Tuning a nanobody against an RlpA-like barrel protein

The target, an RlpA-like double-psi beta-barrel domain protein from Agaricales: MPLSFSQEFSATWYTPNGGLGACGAPLQNIEHVVALSSDQYAEGSSCGRRVRVDYKENFVVATVGDLCPGCGPNGLDLTSSAFEKLASLDDGRILVAWHYE

The starting nanobody: QVQLQESGGGLVQPGGSLRLSCAASGSIFSILVVGWYRQAPGKQRELVAAISSAGITYYADSVKGRFTISRDNAKNTVYLQMNSLKPEDTAVYYCTAFLSAYEPPYWGQGTQVTVSS

A model of the two together, with the target as the first chain:
Amino acid sequence: MPLSFSQEFSATWYTPNGGLGACGAPLQNIEHVVALSSDQYAEGSSCGRRVRVDYKENFVVATVGDLCPGCGPNGLDLTSSAFEKLASLDDGRILVAWHYE
Amino acid sequence: QVQLQESGGGLVQPGGSLRLSCAASGSIFSILVVGWYRQAPGKQRELVAAISSAGITYYADSVKGRFTISRDNAKNTVYLQMNSLKPEDTAVYYCTAFLSAYEPPYWGQGTQVTVSS
């Protein structure tokens, strides 16, 4: 599938370390999970949806499992394992394209 | 601020049932994730069950099929129905509530559940 760069948004990473996410399940760092900004989290209606995130030649599919209260509009916070599919954790913050699948 | 109060613990025989309640103060209860943790003497706390603000539930493997979590936002209360209780379910049960994994949870005081002959 060809990728389009119409808009890019901030993506960071975090380590929930087994903590409960806003969607009601414990979140392990090895799982590919995304925490969404409040606007995209939509009071839980996005829970369980799959998100494709693209960065350069890399991509990852992550499942919505949490709310990121500090993310700006359309911002993503990925589990460290998911972020590593896109870039080194040392990069910290990258600009990505993403969409729901 | 959210304050949580557990109730419904007690002594029960193996195979019996108990219903725990977690009542919360505060207007934001309906948007919180609520979980039940338990801690047996000498062990770390472990997650038992949780329910999201949207009603999505999670259960630890050790309690699946025996425990049911539910919420009543009109009463600011979450329930844990515990059926087919076993001695290994003996623990202090804690209610916890929070917005997301980014924030420290609010904790209740705990309620003792003892399953023995």
């Amino acid at each position: 599938m060809p990728l389009s760069f119409s808009q890019e948004f901030s993506a960071t990473w975090y380590t929930p370390n087994g903590g409960l996410g806003a969607c009601g399940a414990p979140l392990q760092n090895i799982e590919h999970v995304v925490a969404l900004s409040s606007d995209q989290y939509a009071e839980g209606s996005s829970c369980g949806r799959r998100v494709r995130v693209d960065y350069k030649e890399n991509f990852v599919v992550a499942t919505v499992g949490d709310l990121c209260p500090g993310c700006g509009p359309n911002g993503l916070d990925l589990t460290s394992s998911a972020f590593e599919k896109l870039a080194s954790l040392d990069d910290g913050r990258i600009l990505v394209a993403w969409h729901y699948e | 601020q959210v304050q949580l109060q557990e109730s419904g613990g007690g002594l029960v025989q193996p195979g019996g049932s108990l219903r725990l309640s977690c009542a919360a103060s505060g207007s934001i209860f309906s948007i919180l994730v609520v979980g039940w943790y338990r801690q047996a003497p000498g062990k770390q706390r472990e997650l038992v069950a949780a329910i999201s603000s949207a009603g999505i539930t999670y259960y630890a493997d050790s309690v699946k099929g025996r425990f049911t979590i539910s919420r009543d936002n009109a009463k600011n209360t979450v329930y844990l129905q515990m059926n087919s209780l076993k001695p290994e379910d003996t623990a202090v049960y804690y209610c916890t509530a929070f917005l997301s994994a980014y924030e420290p949870p609010y904790w209740g005081q705990g309620t003792q559940v003892t399953v023995s002959s």

The site spanned a stretch of the target from Tyr14 to Leu27, a patch from Tyr41 to Cys47, and a loop from Asp66 to Pro69, with Asp77 nearby. In the starting design, the nanobody's Val33, Leu47, Ala50, Ser52, Tyr58 and Phe98 covered the first stretch, its Ile56 met target Cys47, and its third binding loop, CDR3, reached the Asp66 loop. Residues are numbered sequentially along each chain, without an antibody numbering scheme.

All structures and binding effects here were computed, and only experiment could confirm them. Every mutation was in the nanobody, and each design was built on and compared with the best one so far, called the baseline.

With S52T and S53H applied together, predicted binding was greatly reduced, and no reliable complex could be modelled. In CDR2, Ser52 had rested against target Cys23, while Ser53 only grazed target Glu43. Both replacements were larger, so crowding was a possible cause, but neither could be blamed alone.

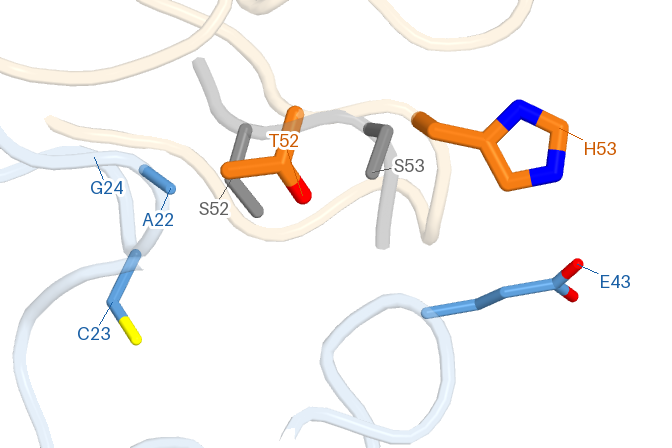
S52T and S53H near target Ala22, Cys23, Gly24 and Glu43, with old side chains in gray, new ones in orange and target residues in blue. Only one of the repeated predictions is pictured each time, with dashes for its possible hydrogen bonds; the description keeps to bonds found in a majority of the models.

The L99R and Y102R mutant, altered twice in CDR3, was expected to bind more avidly than the baseline. Arg99 lay against target Pro69, whereas Leu99 had touched Leu67. Arg102 kept the tyrosine's contacts with target Tyr14 and Cys68, gave up Ala35, Leu67 and Pro69, and replaced a hydrogen bond to Asp77 with a salt bridge. Pairing opposite charges plausibly helped, although the mutations were not separated. Both were carried forward.

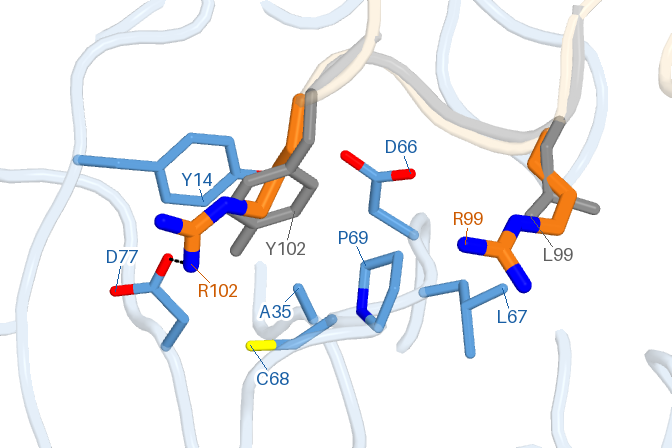
L99R and Y102R beside target Tyr14, Leu67, Cys68, Pro69 and Asp77.

A54L, in CDR2, was likely a wash. Leucine extended the alanine's contact with target Gly44 to Glu43 and Ser45, and the nanobody's Ser100 picked up target Pro69. The small or polar neighbors of position 54 probably offered a hydrophobic side chain little reward, and alanine stayed.

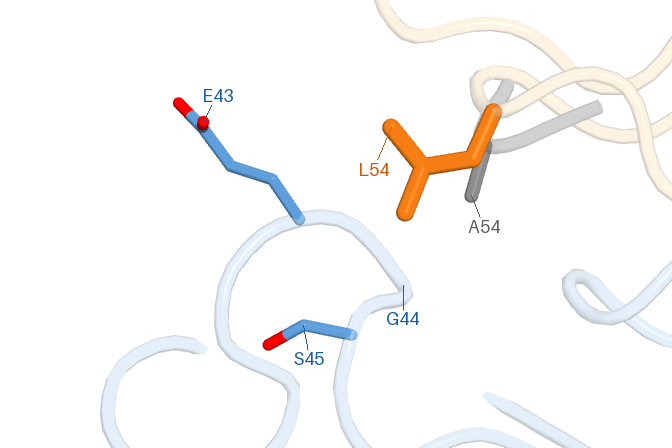
A54L beside target Glu43, Gly44 and Ser45.

With G35R and S52T applied, binding was presumably much weakened, as the model found no dependable placement for the nanobody. Gly35, in CDR1, had just brushed target Leu20, so arginine would have brought bulk and charge close to a hydrophobic side chain. The threonine next to target Cys23 could equally have been responsible.

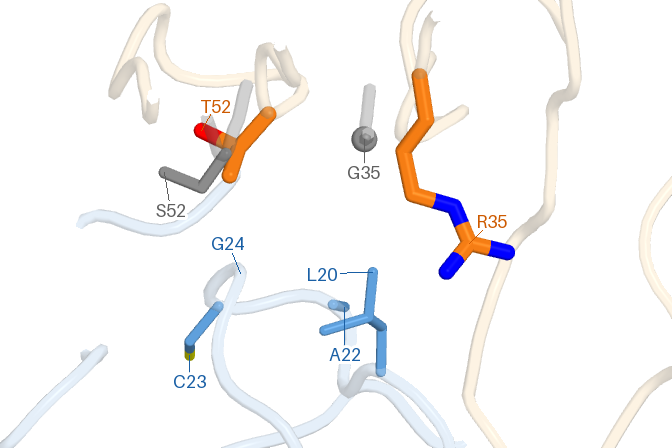
G35R and S52T near target Leu20, Ala22, Cys23 and Gly24.

The Y58F and S100P mutant was expected to bind less avidly than the baseline. Phe58 covered target Ala25 and Pro26 just as tyrosine had. Pro100 touched target Ala22 and Leu67 but, lacking a hydrogen donor, could not keep the serine's bond to the Leu67 backbone. Arg99 also left target Pro69, and Ala101 lost its backbone hydrogen bond to target Asp66. These changes suggested a disturbed CDR3, without clearing Y58F.

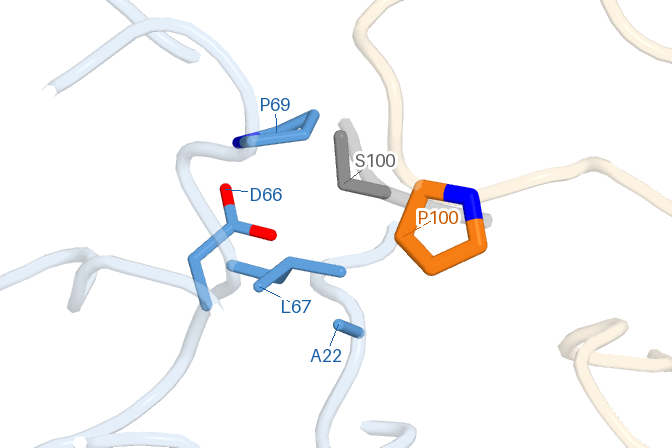
S100P beside target Ala22, Asp66, Leu67 and Pro69.

The combination of V33I and S53D was likely a major setback, yielding no trustworthy model of the complex. Val33, in CDR1, had fitted against target Leu20 and Ala22, and Ser53 lay at the fringe of target Tyr41 and Glu43. Isoleucine may have crowded the first spot, or aspartate may have been repelled by the glutamate.

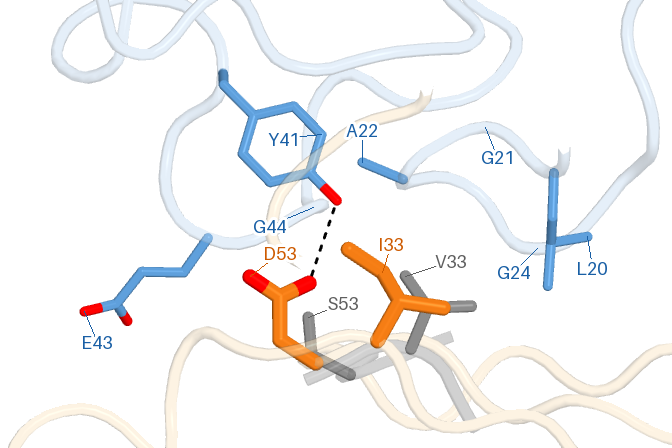
V33I and S53D near target Leu20, Ala22, Tyr41 and Glu43.

With S52F and A101N applied, predicted binding fell sharply, and the nanobody again had no convincing position. Phenylalanine put a large ring where serine had met target Cys23, while asparagine enlarged a residue whose backbone bonded to target Asp66. Either might have prevented a close approach.

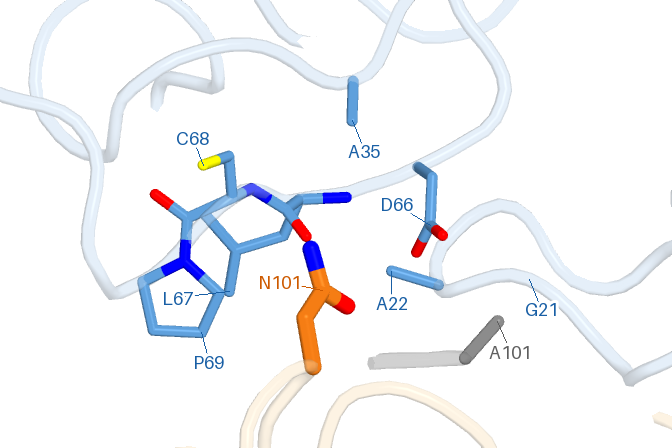
A101N, with the variant laid onto the earlier design's pose, near target Ala22, Asp66, Leu67 and Pro69.

The R99W mutant was expected to bind far less avidly than the baseline. Arginine had lain against target Pro69, but tryptophan only skimmed Ala22, Leu67 and Pro69, and a new contact between the nanobody's Phe98 and target Gly21 did not compensate. The rigid ring apparently could not settle where a flexible chain had.

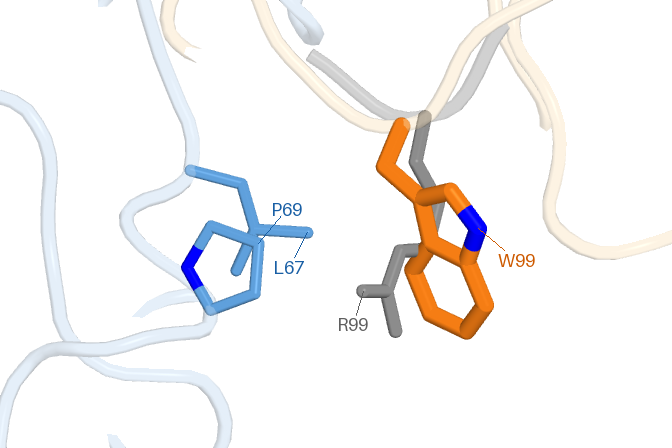
R99W beside target Leu67 and Pro69.

I56L, in CDR2, was likely an improvement. Both isomers touched target Cys47, and the only added contact was remote, between the nanobody's Ser100 and target Pro69. Since that contact had also appeared with the neutral A54L, it explained little. Leucine branches farther from the backbone and may simply have fitted the cysteine better. It joined the baseline.

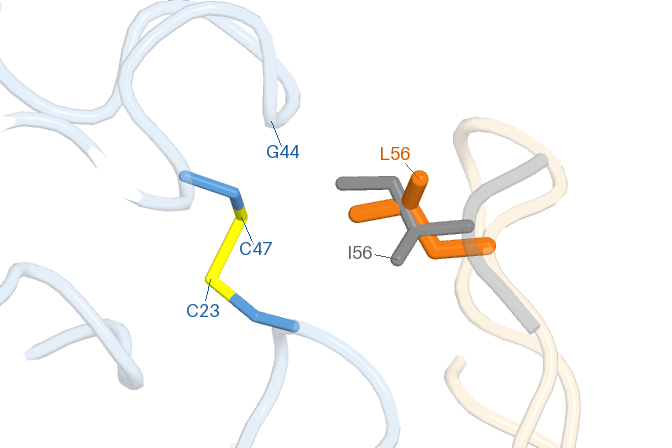
I56L beside target Cys23, Gly44 and Cys47.

With A54L applied to this new baseline, binding was presumably maintained. Alanine had been at the very edge of target Glu43, whereas leucine reached both Glu43 and Gly44. Once more, extra contact brought no predicted benefit, and the mutation was not kept.

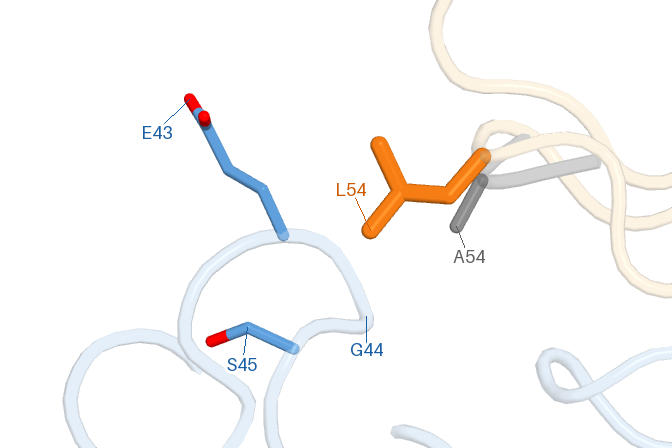
A54L near target Glu43, Gly44 and Ser45.

The S100L mutant was expected to bind more avidly than the baseline. Leucine kept the contact with target Pro69 but surrendered Leu67, including the hydrogen bond to its backbone. Elsewhere in CDR3, Arg99 left target Pro69, Ala101 lost its bond to Asp66, and Arg102 no longer nestled against Asp77, though their salt bridge survived. In exchange, Phe98 and Ala101 both met target Gly19. The loop seemed to have shifted into a fit worth more than the lost hydrogen bonds, and Leu100 was retained.

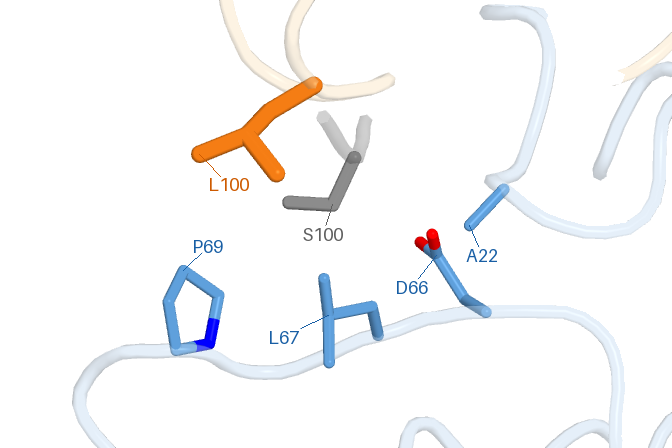
S100L beside target Ala22, Asp66, Leu67 and Pro69.

V33I on its own was likely a severe setback. Isoleucine touched target Leu20 and Ala22 just as valine had, but Phe98 and Ala101 both lost target Gly19. One extra methyl group in a snug space may have been enough to lever CDR3 away.

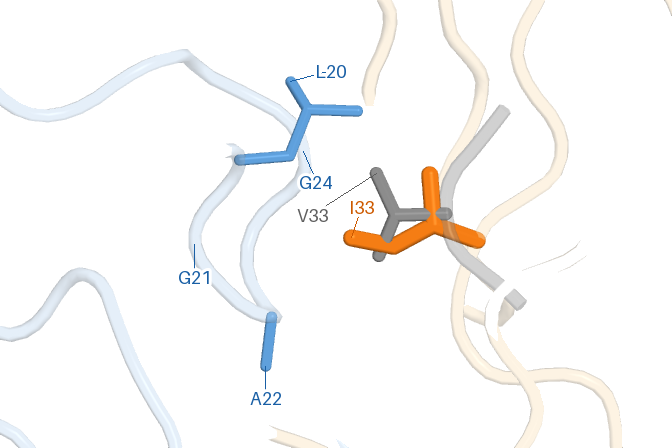
V33I beside target Leu20, Gly21, Ala22 and Gly24.

With L56W applied, predicted binding was strongly reduced. Tryptophan kept target Cys47, reached Cys23 and formed a hydrogen bond to the Gly44 backbone. These added contacts did not account for the result, although the ring may have been too large to sit there without strain.

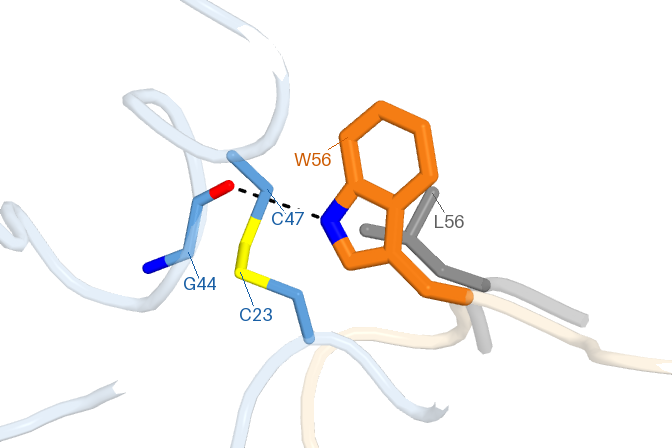
L56W beside target Cys23, Gly44 and Cys47.

The L100W mutant was expected to bind less avidly than the baseline. Tryptophan added target Leu67 to the leucine's Pro69 contact, Ala101 regained its bond to target Asp66, and Phe98 met target Gly21. However, both Phe98 and Ala101 left Gly19, suggesting that the ring undid the loop arrangement that leucine had supported.

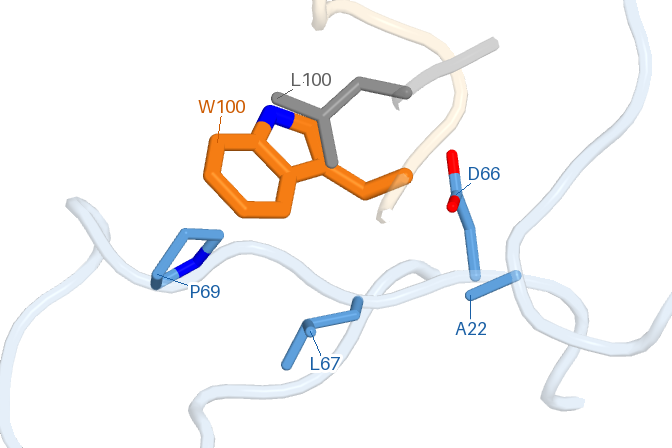
L100W beside target Ala22, Asp66, Leu67 and Pro69.

S52D was likely a large setback, leaving no credible bound arrangement. Here a mutation at position 52 stood alone, and it sufficed to upset the model. Threonine, phenylalanine and aspartate differ in chemistry but are all larger than serine, so limited room against target Cys23 was the simplest shared explanation. Burying a charge may have added to the cost of aspartate.

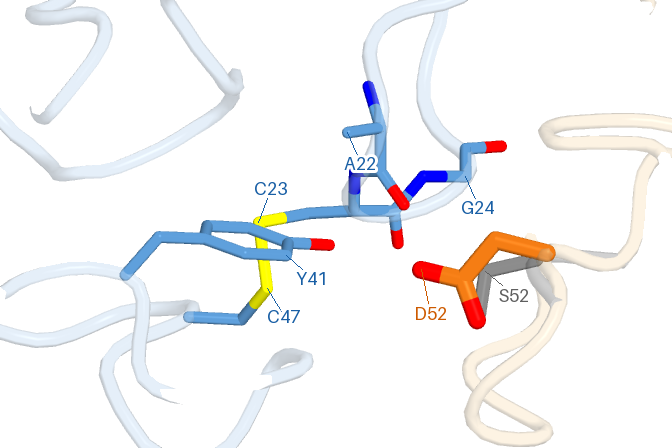
S52D, with the variant laid onto the earlier design's pose, near target Ala22, Cys23, Gly24, Tyr41 and Cys47.

With A101P applied, binding was presumably reduced. Alanine had touched target Gly19, whereas proline sat against Leu67 and Pro69. Phe98 lost Gly19 as well, and Leu100 lost Pro69. Proline restricts the backbone and removes its amide hydrogen, which probably forced CDR3 into a less suitable shape.

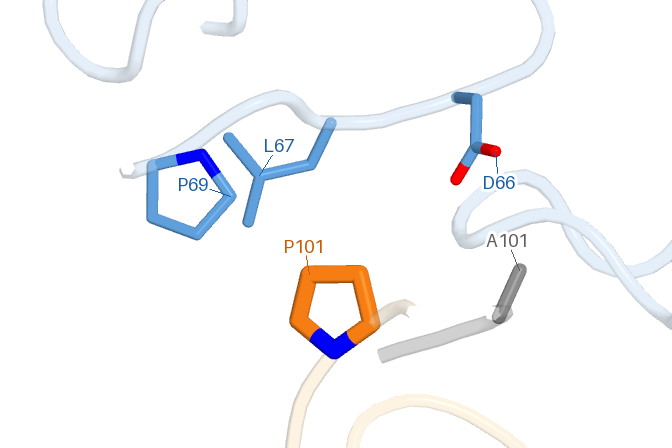
A101P, with the old binder laid onto the new pose, near target Asp66, Leu67 and Pro69.

The I28T and L100S mutant was expected to bind less avidly than the baseline. Position 28, in CDR1, made no lasting contact with either side chain. Ser100 traded target Pro69 for its old hydrogen bond to the Leu67 backbone, Ala101 bonded to target Asp66 again, and Arg99 and Glu103 touched Pro69, but the Gly19 contacts vanished. This largely reversed the S100L rearrangement and agreed with a preference for leucine, although I28T could have contributed.

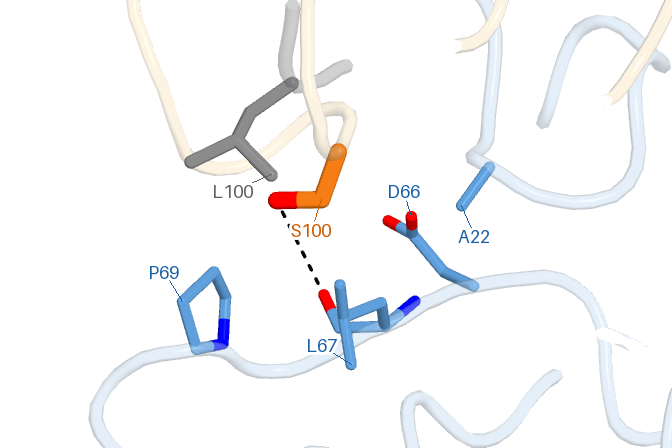
L100S beside target Ala22, Asp66, Leu67 and Pro69.

The combination of A54L and F98G was likely an improvement. Leu54 rested on target Gly44, where alanine had only grazed Glu43. Gly98 gave up the phenylalanine's contacts with target Gly19 and Leu20, but framework Tyr37 now reached Leu20, Arg99 returned to Pro69, and Ala101 met Pro16. Val33 lost target Ala22, Tyr58 lost Ala25, and the salt bridge from Arg102 to Asp77 disappeared. Because A54L had twice been neutral, removing the ring may have let the nanobody settle more closely, but F98G was never tried alone. Both mutations were kept.

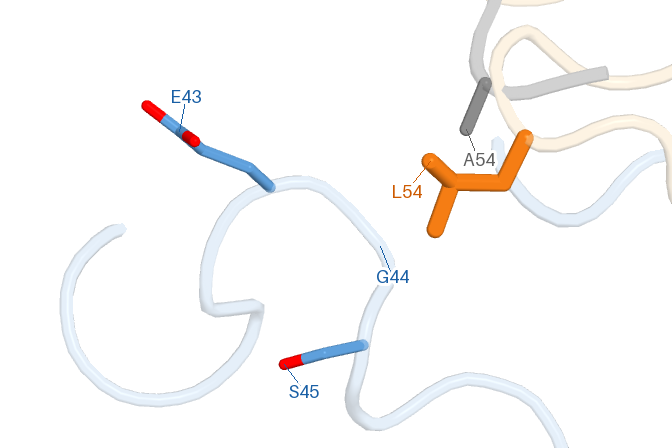
A54L beside target Glu43, Gly44 and Ser45.

That design was the best overall. It carried A54L, I56L, F98G, L99R, S100L and Y102R, had a confidently modelled interface, and was predicted to bind far better than the starting nanobody.

The final sequence: QVQLQESGGGLVQPGGSLRLSCAASGSIFSILVVGWYRQAPGKQRELVAAISSLGLTYYADSVKGRFTISRDNAKNTVYLQMNSLKPEDTAVYYCTAGRLAREPPYWGQGTQVTVSS

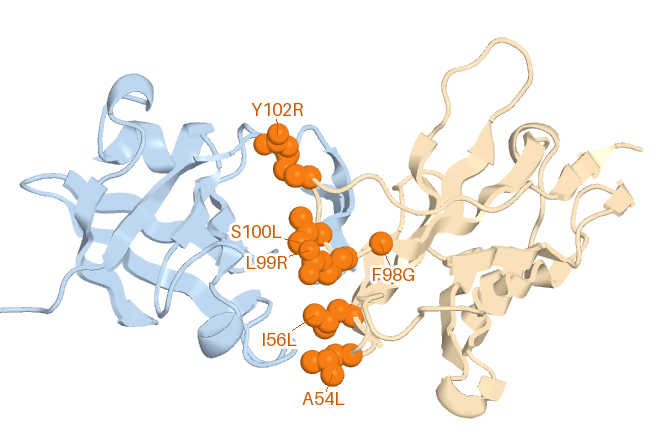
The whole final complex, with the target in pale blue, the nanobody in pale orange and the side chains that differ from the start as orange spheres.

Taken together, the predictions favored a close hydrophobic fit around target Leu20, supplied by the nanobody's Val33, Tyr37, Leu47 and Ala50. Leu47 and Tyr58 covered target Pro26, and Leu32 met Ala22. In CDR2, they favored a small serine at 52 against target Cys23 and leucine at 56 against Cys47, while position 54 accepted alanine or leucine.

In CDR3, the preferred arrangement placed flexible Arg99 and aliphatic Leu100 against target Pro69, with glycine at 98 in the company of Leu54. The small Ala101 touched target Pro16 and Gly19, and its backbone hydrogen-bonded to Leu20 and Asp66. Arg102 lay against target Tyr14 and Pro16, and its earlier salt bridge proved dispensable in the model.

The predictions argued against enlarging positions 33 or 52, placing tryptophan at 56, 99 or 100, and putting proline at 101. Changes at 35 and 53, like proline at 100, fared poorly only in pairs and remained unresolved. Throughout, side chains that fitted the available space appeared to serve this target better than those that merely added contacts or hydrogen bonds.